Designing an antibody Fv against a Salmonella beta strand repeat protein

The target is an autotransporter-associated beta strand repeat-containing protein from Salmonella enterica.

Target sequence: STLELNTGGDFDNAISGSGQVVKSGDKTLTLSGSNTYTGGTTISGGTLVASNVEALGTGDVTDDAVLELNTGG

Starting Fv, numbered sequentially along each chain: VH: EVQLLESGGGLVQPGGSLRLSCAASGFTFSDDAMNWVRQAPGKGLEWVSSIYTYRGSTYYADSLKGRFTISRDNSKNTLYLQMNSLRAEDTAVYYCARQLSPSRLIWGQGTLVTVSS VL: QSVLTQPPSASGTPGQRVTISCTGTSSDIDLRLGVSWYQQLPGTAPKLLIYGNNKRASGVPNRFSGSKSGTSASLAISGLRSEDFADYYCGTLGLYSSAIVFGGGTRLEIK

Co-folded model of the target and the binder:
Amino acid sequence: STLELNTGGDFDNAISGSGQVVKSGDKTLTLSGSNTYTGGTTISGGTLVASNVEALGTGDVTDDAVLELNTGG
Amino acid sequence: EVQLLESGGGLVQPGGSLRLSCAASGFTFSDDAMNWVRQAPGKGLEWVSSIYTYRGSTYYADSLKGRFTISRDNSKNTLYLQMNSLRAEDTAVYYCARQLSPSRLIWGQGTLVTVSS
Amino acid sequence: QSVLTQPPSASGTPGQRVTISCTGTSSDIDLRLGVSWYQQLPGTAPKLLIYGNNKRASGVPNRFSGSKSGTSASLAISGLRSEDFADYYCGTLGLYSSAIVFGGGTRLEIK
Repeated sequence: STLELNTGGDFDNAISGSGQVVKSGDKTLTLSGSNTYTGGTTISGGTLVASNVEALGTGDVTDDAVLELNTGG
Repeated sequence: EVQLLESGGGLVQPGGSLRLSCAASGFTFSDDAMNWVRQAPGKGLEWVSSIYTYRGSTYYADSLKGRFTISRDNSKNTLYLQMNSLRAEDTAVYYCARQLSPSRLIWGQGTLVTVSS
Repeated sequence: QSVLTQPPSASGTPGQRVTISCTGTSSDIDLRLGVSWYQQLPGTAPKLLIYGNNKRASGVPNRFSGSKSGTSASLAISGLRSEDFADYYCGTLGLYSSAIVFGGGTRLEIK
């Protein structure tokens, strides 16, 4: 299963399960939830901001666009 | 064709300041994160600083101790590095780099900064 | 301080295949964000060869290839040519530090 996020803005709901997250579109999306999904993250456009280290779940990141790690350092 | 052209390097005494510029063309400058990376003579690559697009967030290598400031002017397609309180160990070629994705950098030609009495 | 470890040197003869390793040594650089490889010919700026572990940059010959297994990545160069004499660097993004981290570089000699 795939959760596609293309509207931008802040997404703070928890994302879990075995599926993947796809960031698409040209807008900036901030993921701020503590996420446990295992299917990985694909960034196909715009910018994804991860506001903590758990925002990208546990899988590998496949990235054709900008990723910003604003995880507190 | 993507082009990044650094300028502003030169000879400066310890304690002095320089401002480096990087003129960008061939891509939508405002869409990409930008970086400075330096290389001391005979040494490896050392990341200096990044500036991102959303809210203009900036990140710096710990070793700089707040002496350098990265900035960008999207209306001029130009990236800057303000370097203050320069030390001999800051002697290096400074590269401007476009960041297309986390580990994917496209490099400029570099500009030499020499800090020497 | 996050470290990517590369051998300081490698060598081969024309036509041979060599590999250059790059190993992450901390949780900050577990390589899940992808590894890139750069070629730096003498006196020149670094040039992107490989990104996303195994994707070749535009214009890079297919005799350059990359791979990743766990926290270790490899650049393979087949059909070595005298023009491959260069320093090779791996790079990645530190997950906790938000820093771009490079390996120490590998000087490739062609005998």

Every structure and binding effect described here is a computer prediction, and none has been measured.

The first variant, heavy-chain A33W, is a weaker predicted binder than the starting Fv, which remains the working design. Ala33, in CDR-H1, only grazes the target's Val66. With tryptophan there, the complex cannot be modelled reliably. A large double ring may not fit where a methyl group sat, though there is no dependable structure to confirm it.

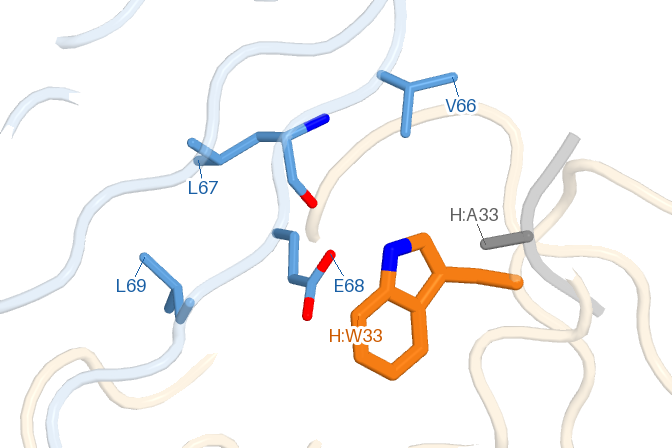
Heavy-chain A33W beside target Val66 to Leu69, with the old side chain in gray, the new one in orange and target residues in blue. The close-ups each come from a single predicted structure, whose polar contacts are dashed; some don't hold up in repeat predictions, and the text doesn't count them.

The predicted affinity of light-chain R32K comes out behind that of the working design. Arg32, in CDR-L1, hydrogen bonds to the target backbone at Leu56, Gly57 and Gly59, rests against Thr58 and Asp60, and pairs backbone to backbone with Val61. Lysine keeps the positive charge but yields no trustworthy pose, suggesting that charge alone is not enough in this version of the Fv.

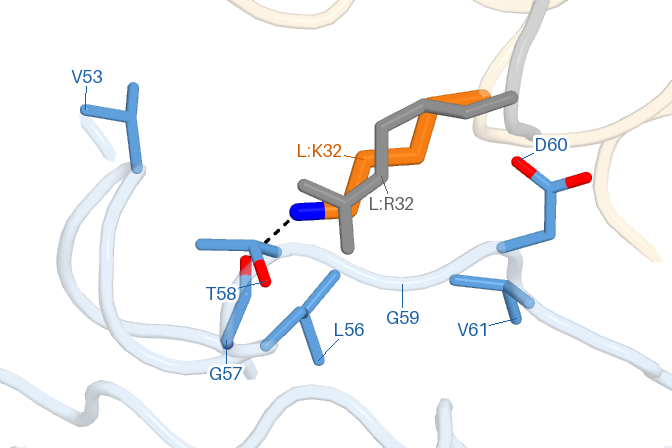
Light-chain R32K with target Val53 and Leu56 to Val61.

Should heavy-chain Y54F be adopted, the target is expected to be held about equally tightly. Tyr54, in CDR-H2, lies against target Thr28 and Val49. Phenylalanine keeps only the Thr28 contact, while light-chain Arg32 settles against target Gly59. The tyrosine hydroxyl seems to matter little, but removing it brings no benefit, so Tyr54 stays.

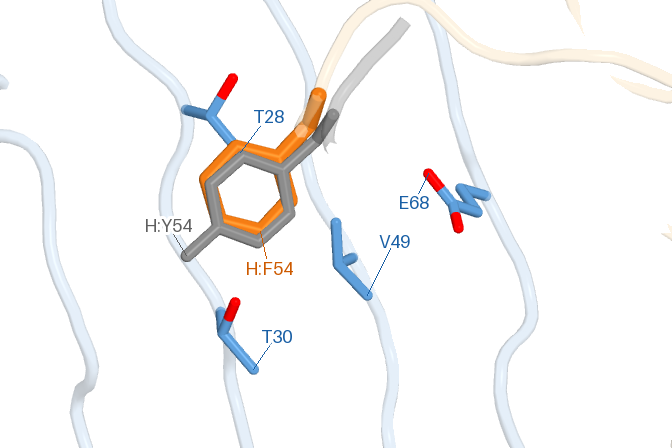
Heavy-chain Y54F with target Thr28, Thr30, Val49 and Glu68.

The computed binding call for light-chain R32Y is a loss. Arginine's hydrogen bonds to the target loop around Gly57 give way to a complex too uncertain to interpret. A rigid, uncharged aromatic ring is plausibly a poor replacement for a flexible side chain that can follow the loop's backbone.

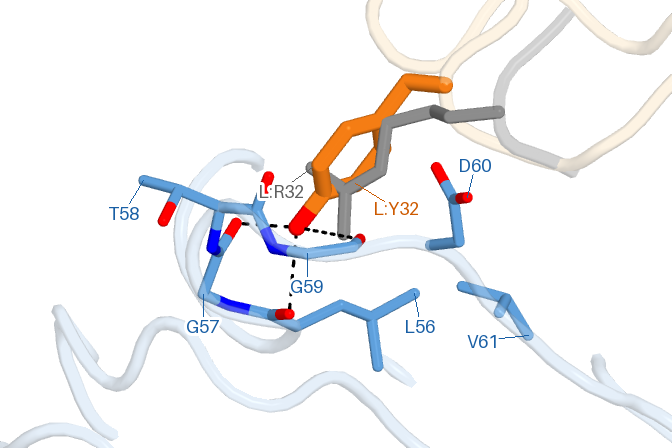
Light-chain R32Y beside target Leu56 to Val61.

Light-chain R32H pushes predicted binding downward. Where arginine stretches along the target from Leu56 to Asp60, the histidine variant has no dependable placement. Histidine can donate hydrogen bonds, but it is shorter and mostly neutral, so it may be unable to engage the same backbone groups. Arg32 is kept.

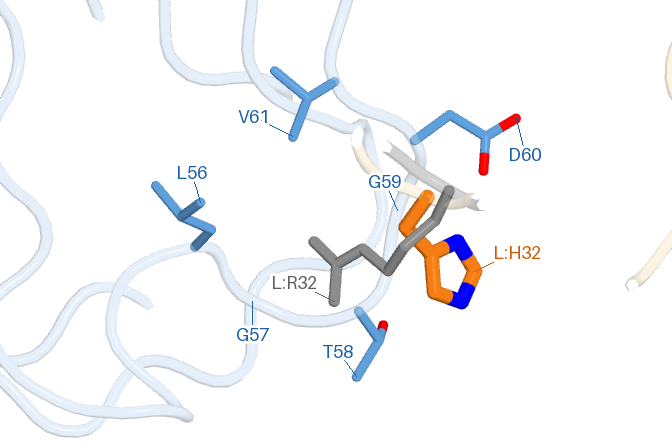
Light-chain R32H with the target segment from Leu56 to Val61.

For heavy-chain Y52W, the modelled affinity declines. Tyr52, in CDR-H2, sits against Val66 and Glu68 on a target strand, and the tryptophan variant gives no convincing complex. The larger ring may be hard to accommodate as CDR-H2 currently sits, although there are no new contacts to check that against.

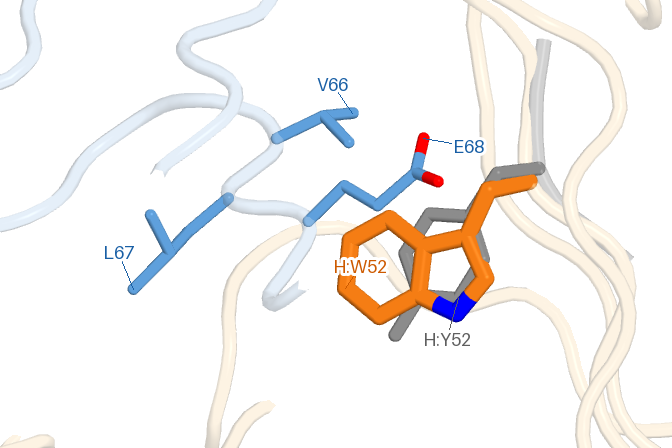
Heavy-chain Y52W laid onto the working design's pose, with target Val66, Leu67 and Glu68.

Set against the working design, light-chain R32M is predicted to be a weaker binder. Methionine is long and flexible like arginine, but its side chain cannot donate hydrogen bonds to the backbone of target Leu56, Gly57 or Gly59. Its own contacts are uncertain, so the tentative reading is that length without polarity does not satisfy this loop.

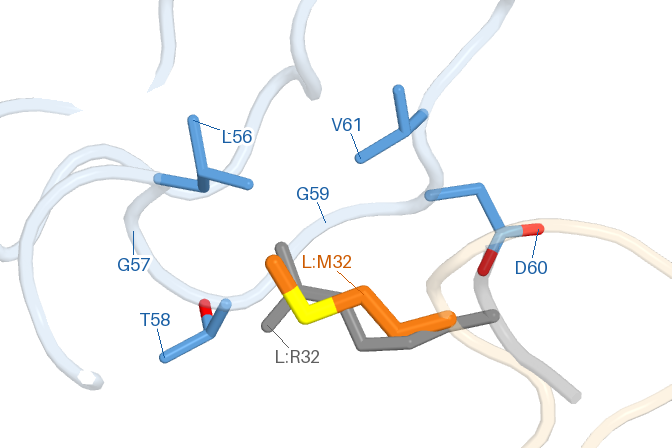
Light-chain R32M next to target Leu56 to Val61.

The computed affinity of heavy-chain A33V comes out behind. Alanine's faint contact with target Val66 is replaced by no reliable arrangement at all. Since even the modest step up to a branched valine is unfavorable, as tryptophan is, this position probably has little spare room. The starting Fv is still the working design.

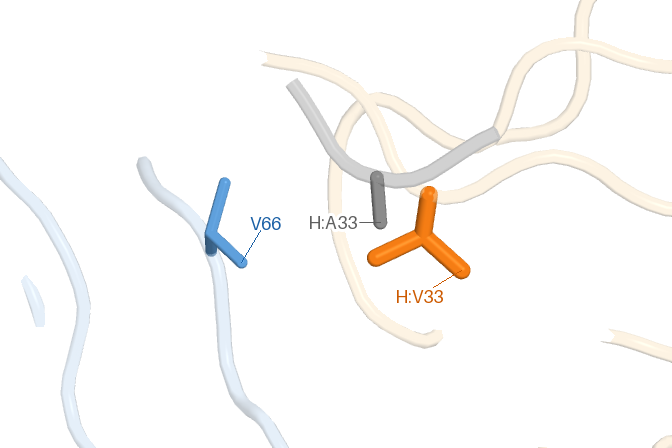
Heavy-chain A33V beside target Val66.

With heavy-chain P102K adopted, the target is predicted to be held more tightly, and this variant becomes the working design. Pro102, in CDR-H3, leans on target Asp63 and Leu67. Lysine instead forms a salt bridge with target Asp64 and hydrogen bonds with Asp63, including a backbone-to-backbone link. Heavy-chain Ser101 shifts from target Asp63 to Asp64 and Ala65, and heavy-chain Tyr59 gains contact with target Asn70.

Lysine brings a positive charge to an acidic loop, and it also supplies the backbone NH that proline lacks. Either could account for the gain, and this substitution does not separate them.

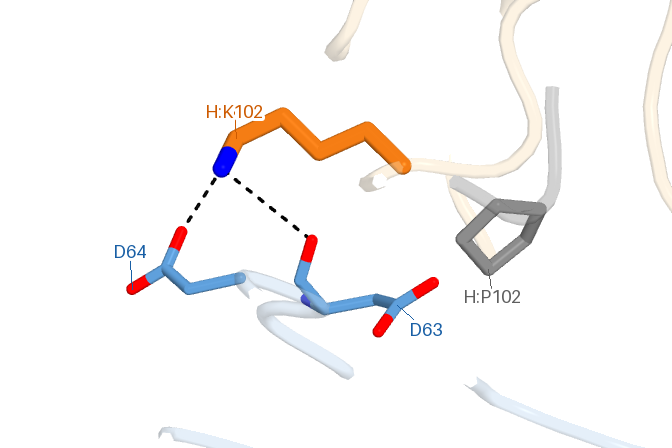
Heavy-chain P102K with target Asp63 and Asp64, the previous binder laid onto the new pose.

The predicted binding call for light-chain Y96H is essentially no change. In CDR-L3, both tyrosine and histidine touch target Val53 and hydrogen bond through their backbone to target Thr71. The smaller ring appears sufficient for the valine, and the backbone bond needs no particular side chain. The working design keeps Tyr96.

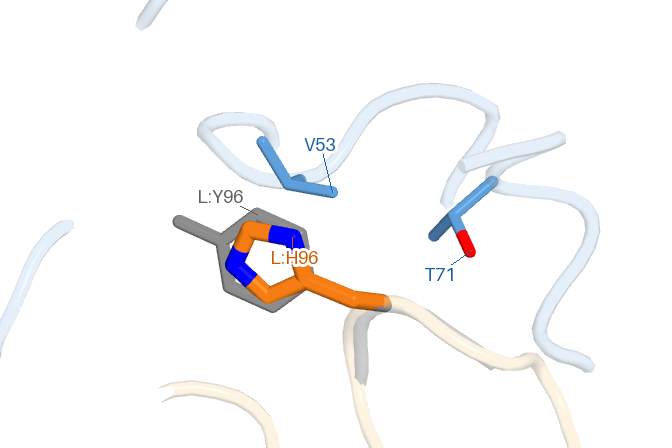
Light-chain Y96H with target Val53 and Thr71.

Light-chain G94S pushes modelled binding upward and is carried forward. Glycine and serine at this CDR-L3 position both just brush target Leu69, so the contacts do not explain the gain. One possibility is that serine, with less backbone freedom than glycine, steadies the loop in a useful shape.

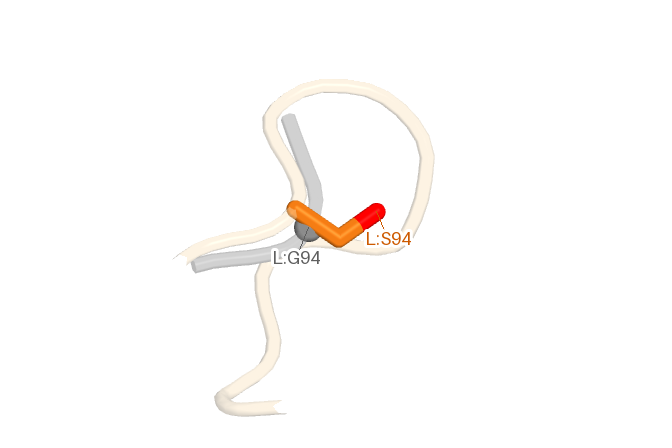
Light-chain G94S, with no target residue close enough to be drawn.

For light-chain L95W, the predicted affinity declines. Leu95, also in CDR-L3, makes a backbone hydrogen bond to target Thr71. Tryptophan gives this up, spreads across target Ala50, Val53, Leu56 and Leu69, and hydrogen bonds to the backbone of Val53. The heavy chain adjusts too: its Tyr52 moves from target Val66 to Leu69, and its Thr53 takes over hydrogen bonding to target Glu68 from Ser57 and Tyr59.

A big ring on a hydrophobic patch looks attractive, but the extra contact does not pay off. Crowding or the lost hydrogen bonds could be responsible, and the contacts do not settle which. Leu95 stays.

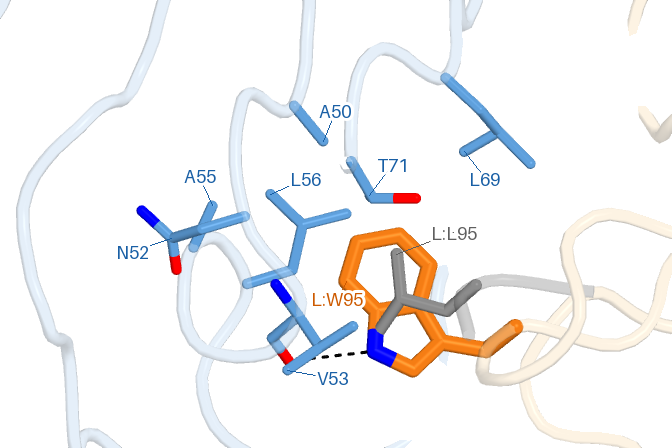
Light-chain L95W among target residues including Ala50, Val53, Leu56, Leu69 and Thr71.

Heavy-chain S101K is a stronger predicted binder than the working design and replaces it. Ser101, in CDR-H3, touches target Asp64 and Ala65, whereas lysine touches only Ala65. In heavy-chain CDR-H2, Tyr52 trades target Val66 for Leu69, Thr53 gains hydrogen bonds to target Glu68 as Ser57 loses its own, and Tyr54 leaves target Thr28.

No new salt bridge appears, so the lysine may help through longer-range attraction to the target's Asp63 and Asp64. Much of the CDR-H2 shift also occurs with light-chain L95W, so that shift alone does not guarantee a gain.

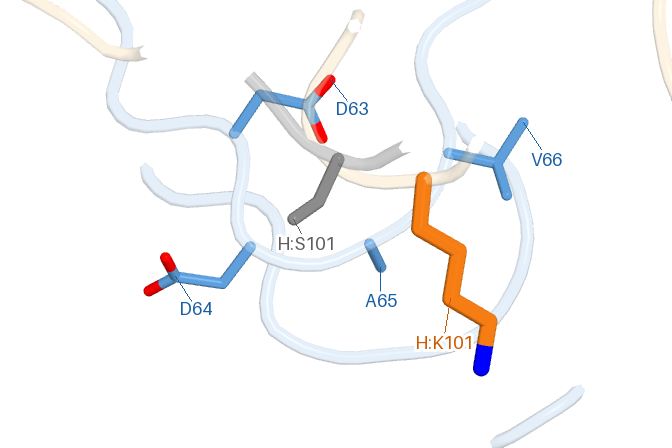
Heavy-chain S101K with target Asp63, Asp64, Ala65 and Val66.

The modelled affinity of light-chain R32Q comes out behind that of the new working design. Glutamine preserves the hydrogen bonds to the target backbone at Leu56, Gly57, Gly59 and Val61. However, it rests against Val61 instead of Leu56, Thr58 and Asp60, and it carries no charge. Hydrogen bonding alone appears insufficient, and a positive charge near target Asp60 may matter. Arginine is retained.

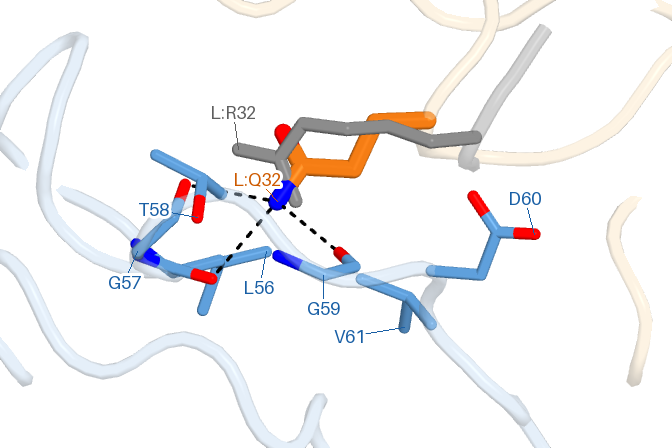
Light-chain R32Q alongside target Leu56 to Val61.

Should heavy-chain Y52W be adopted in the current working design, the target is expected to be held about as tightly. Tryptophan covers target Glu68 and Leu69 just as tyrosine does, and heavy-chain Tyr59 adds a hydrogen bond to the backbone of target Gly72. The same substitution is unfavorable in the starting Fv, so the move away from target Val66 may have made room for it. With no clear gain, Tyr52 stays.

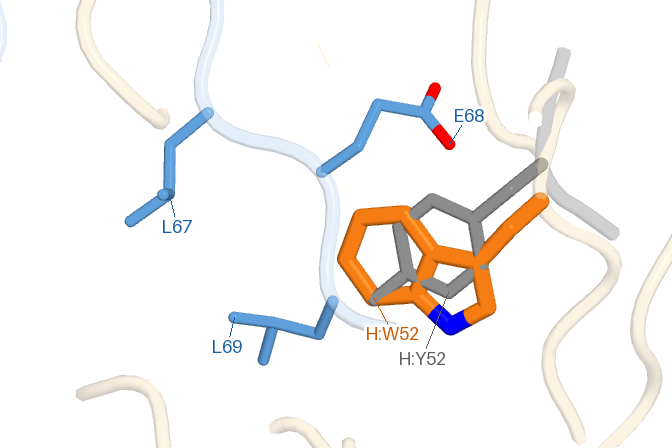
Heavy-chain Y52W with target Leu67, Glu68 and Leu69.

The computed binding call for heavy-chain Y52F is no real change. Phenylalanine keeps tyrosine's contacts with target Glu68 and Leu69, although light-chain Leu95 no longer nestles against target Thr71. The aromatic surface seems to do the work here, with little help from the hydroxyl. The working design is unchanged.

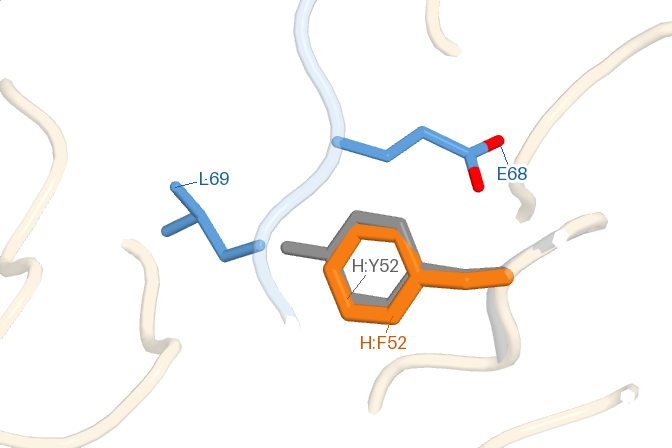
Heavy-chain Y52F with target Glu68 and Leu69.

Light-chain R32K, made in the current working design, leaves predicted binding about where it is and is not taken up. Lysine keeps the hydrogen bond to the backbone of target Gly57 and the backbone pairing with Val61, but loses arginine's other contacts. Heavy-chain Tyr59 gains a hydrogen bond to the backbone of target Gly72.

Lysine holds level where glutamine falls behind despite keeping more hydrogen bonds, which points to a role for charge. Its poorer showing in the starting Fv suggests that the improved interface depends less on arginine's full network.

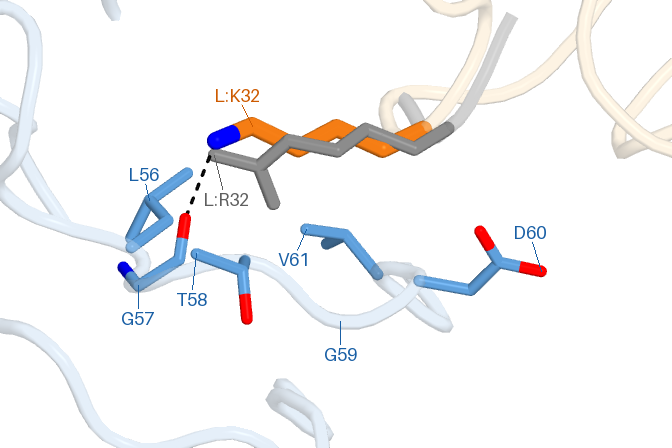
Light-chain R32K beside target Leu56 to Val61.

The best design overall combines heavy-chain S101K/P102K with light-chain G94S. It is predicted to bind far better than the starting Fv, and its interface is modelled with confidence.

Final Fv: VH: EVQLLESGGGLVQPGGSLRLSCAASGFTFSDDAMNWVRQAPGKGLEWVSSIYTYRGSTYYADSLKGRFTISRDNSKNTLYLQMNSLRAEDTAVYYCARQLKKSRLIWGQGTLVTVSS VL: QSVLTQPPSASGTPGQRVTISCTGTSSDIDLRLGVSWYQQLPGTAPKLLIYGNNKRASGVPNRFSGSKSGTSASLAISGLRSEDFADYYCGTLSLYSSAIVFGGGTRLEIK

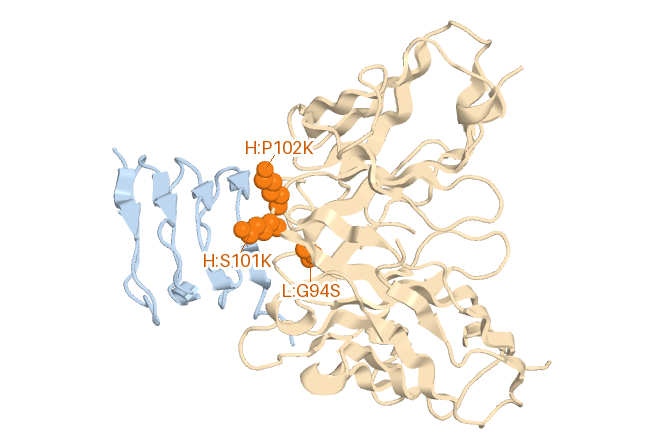
The whole final complex, with the target in pale blue, the binder in pale orange and the side chains of heavy-chain S101K/P102K and light-chain G94S as orange spheres.

The predictions favor positive charge facing the target's acidic loops. Lysine suits heavy-chain positions 101 and 102, near target Asp63 and Asp64. In the final model, heavy-chain Lys102 lies against Asp64 without its earlier salt bridge and pairs with the backbone of target Ala65, while heavy-chain Ser103 hydrogen bonds to Asp63. Overall charge and an available backbone may therefore count for more than a particular ion pair. Near target Asp60, light-chain Lys68 supplies a salt bridge, and light-chain position 32 favors a long, positive hydrogen-bond donor. Arginine is the safest choice there, with lysine tolerated only in the improved design.

Around target Glu68 and Leu69, an aromatic ring serves at heavy-chain position 52, with tyrosine, phenylalanine and tryptophan about equal in the final setting. Heavy-chain Thr53, Ser57 and Tyr59 provide hydrogen bonds to target Glu68 or Asn70. Light-chain Leu93, Leu95 and Tyr96 cover the target's hydrophobic Val53, Leu56 and Leu69, and serine is preferred over glycine at light-chain position 94.

The predictions argue against neutral or aromatic replacements for light-chain Arg32, tryptophan at light-chain position 95 and, at least in the starting Fv, bulkier residues at heavy-chain Ala33. They also favor judging each substitution in its current setting, since one that is costly in one design can be harmless in another.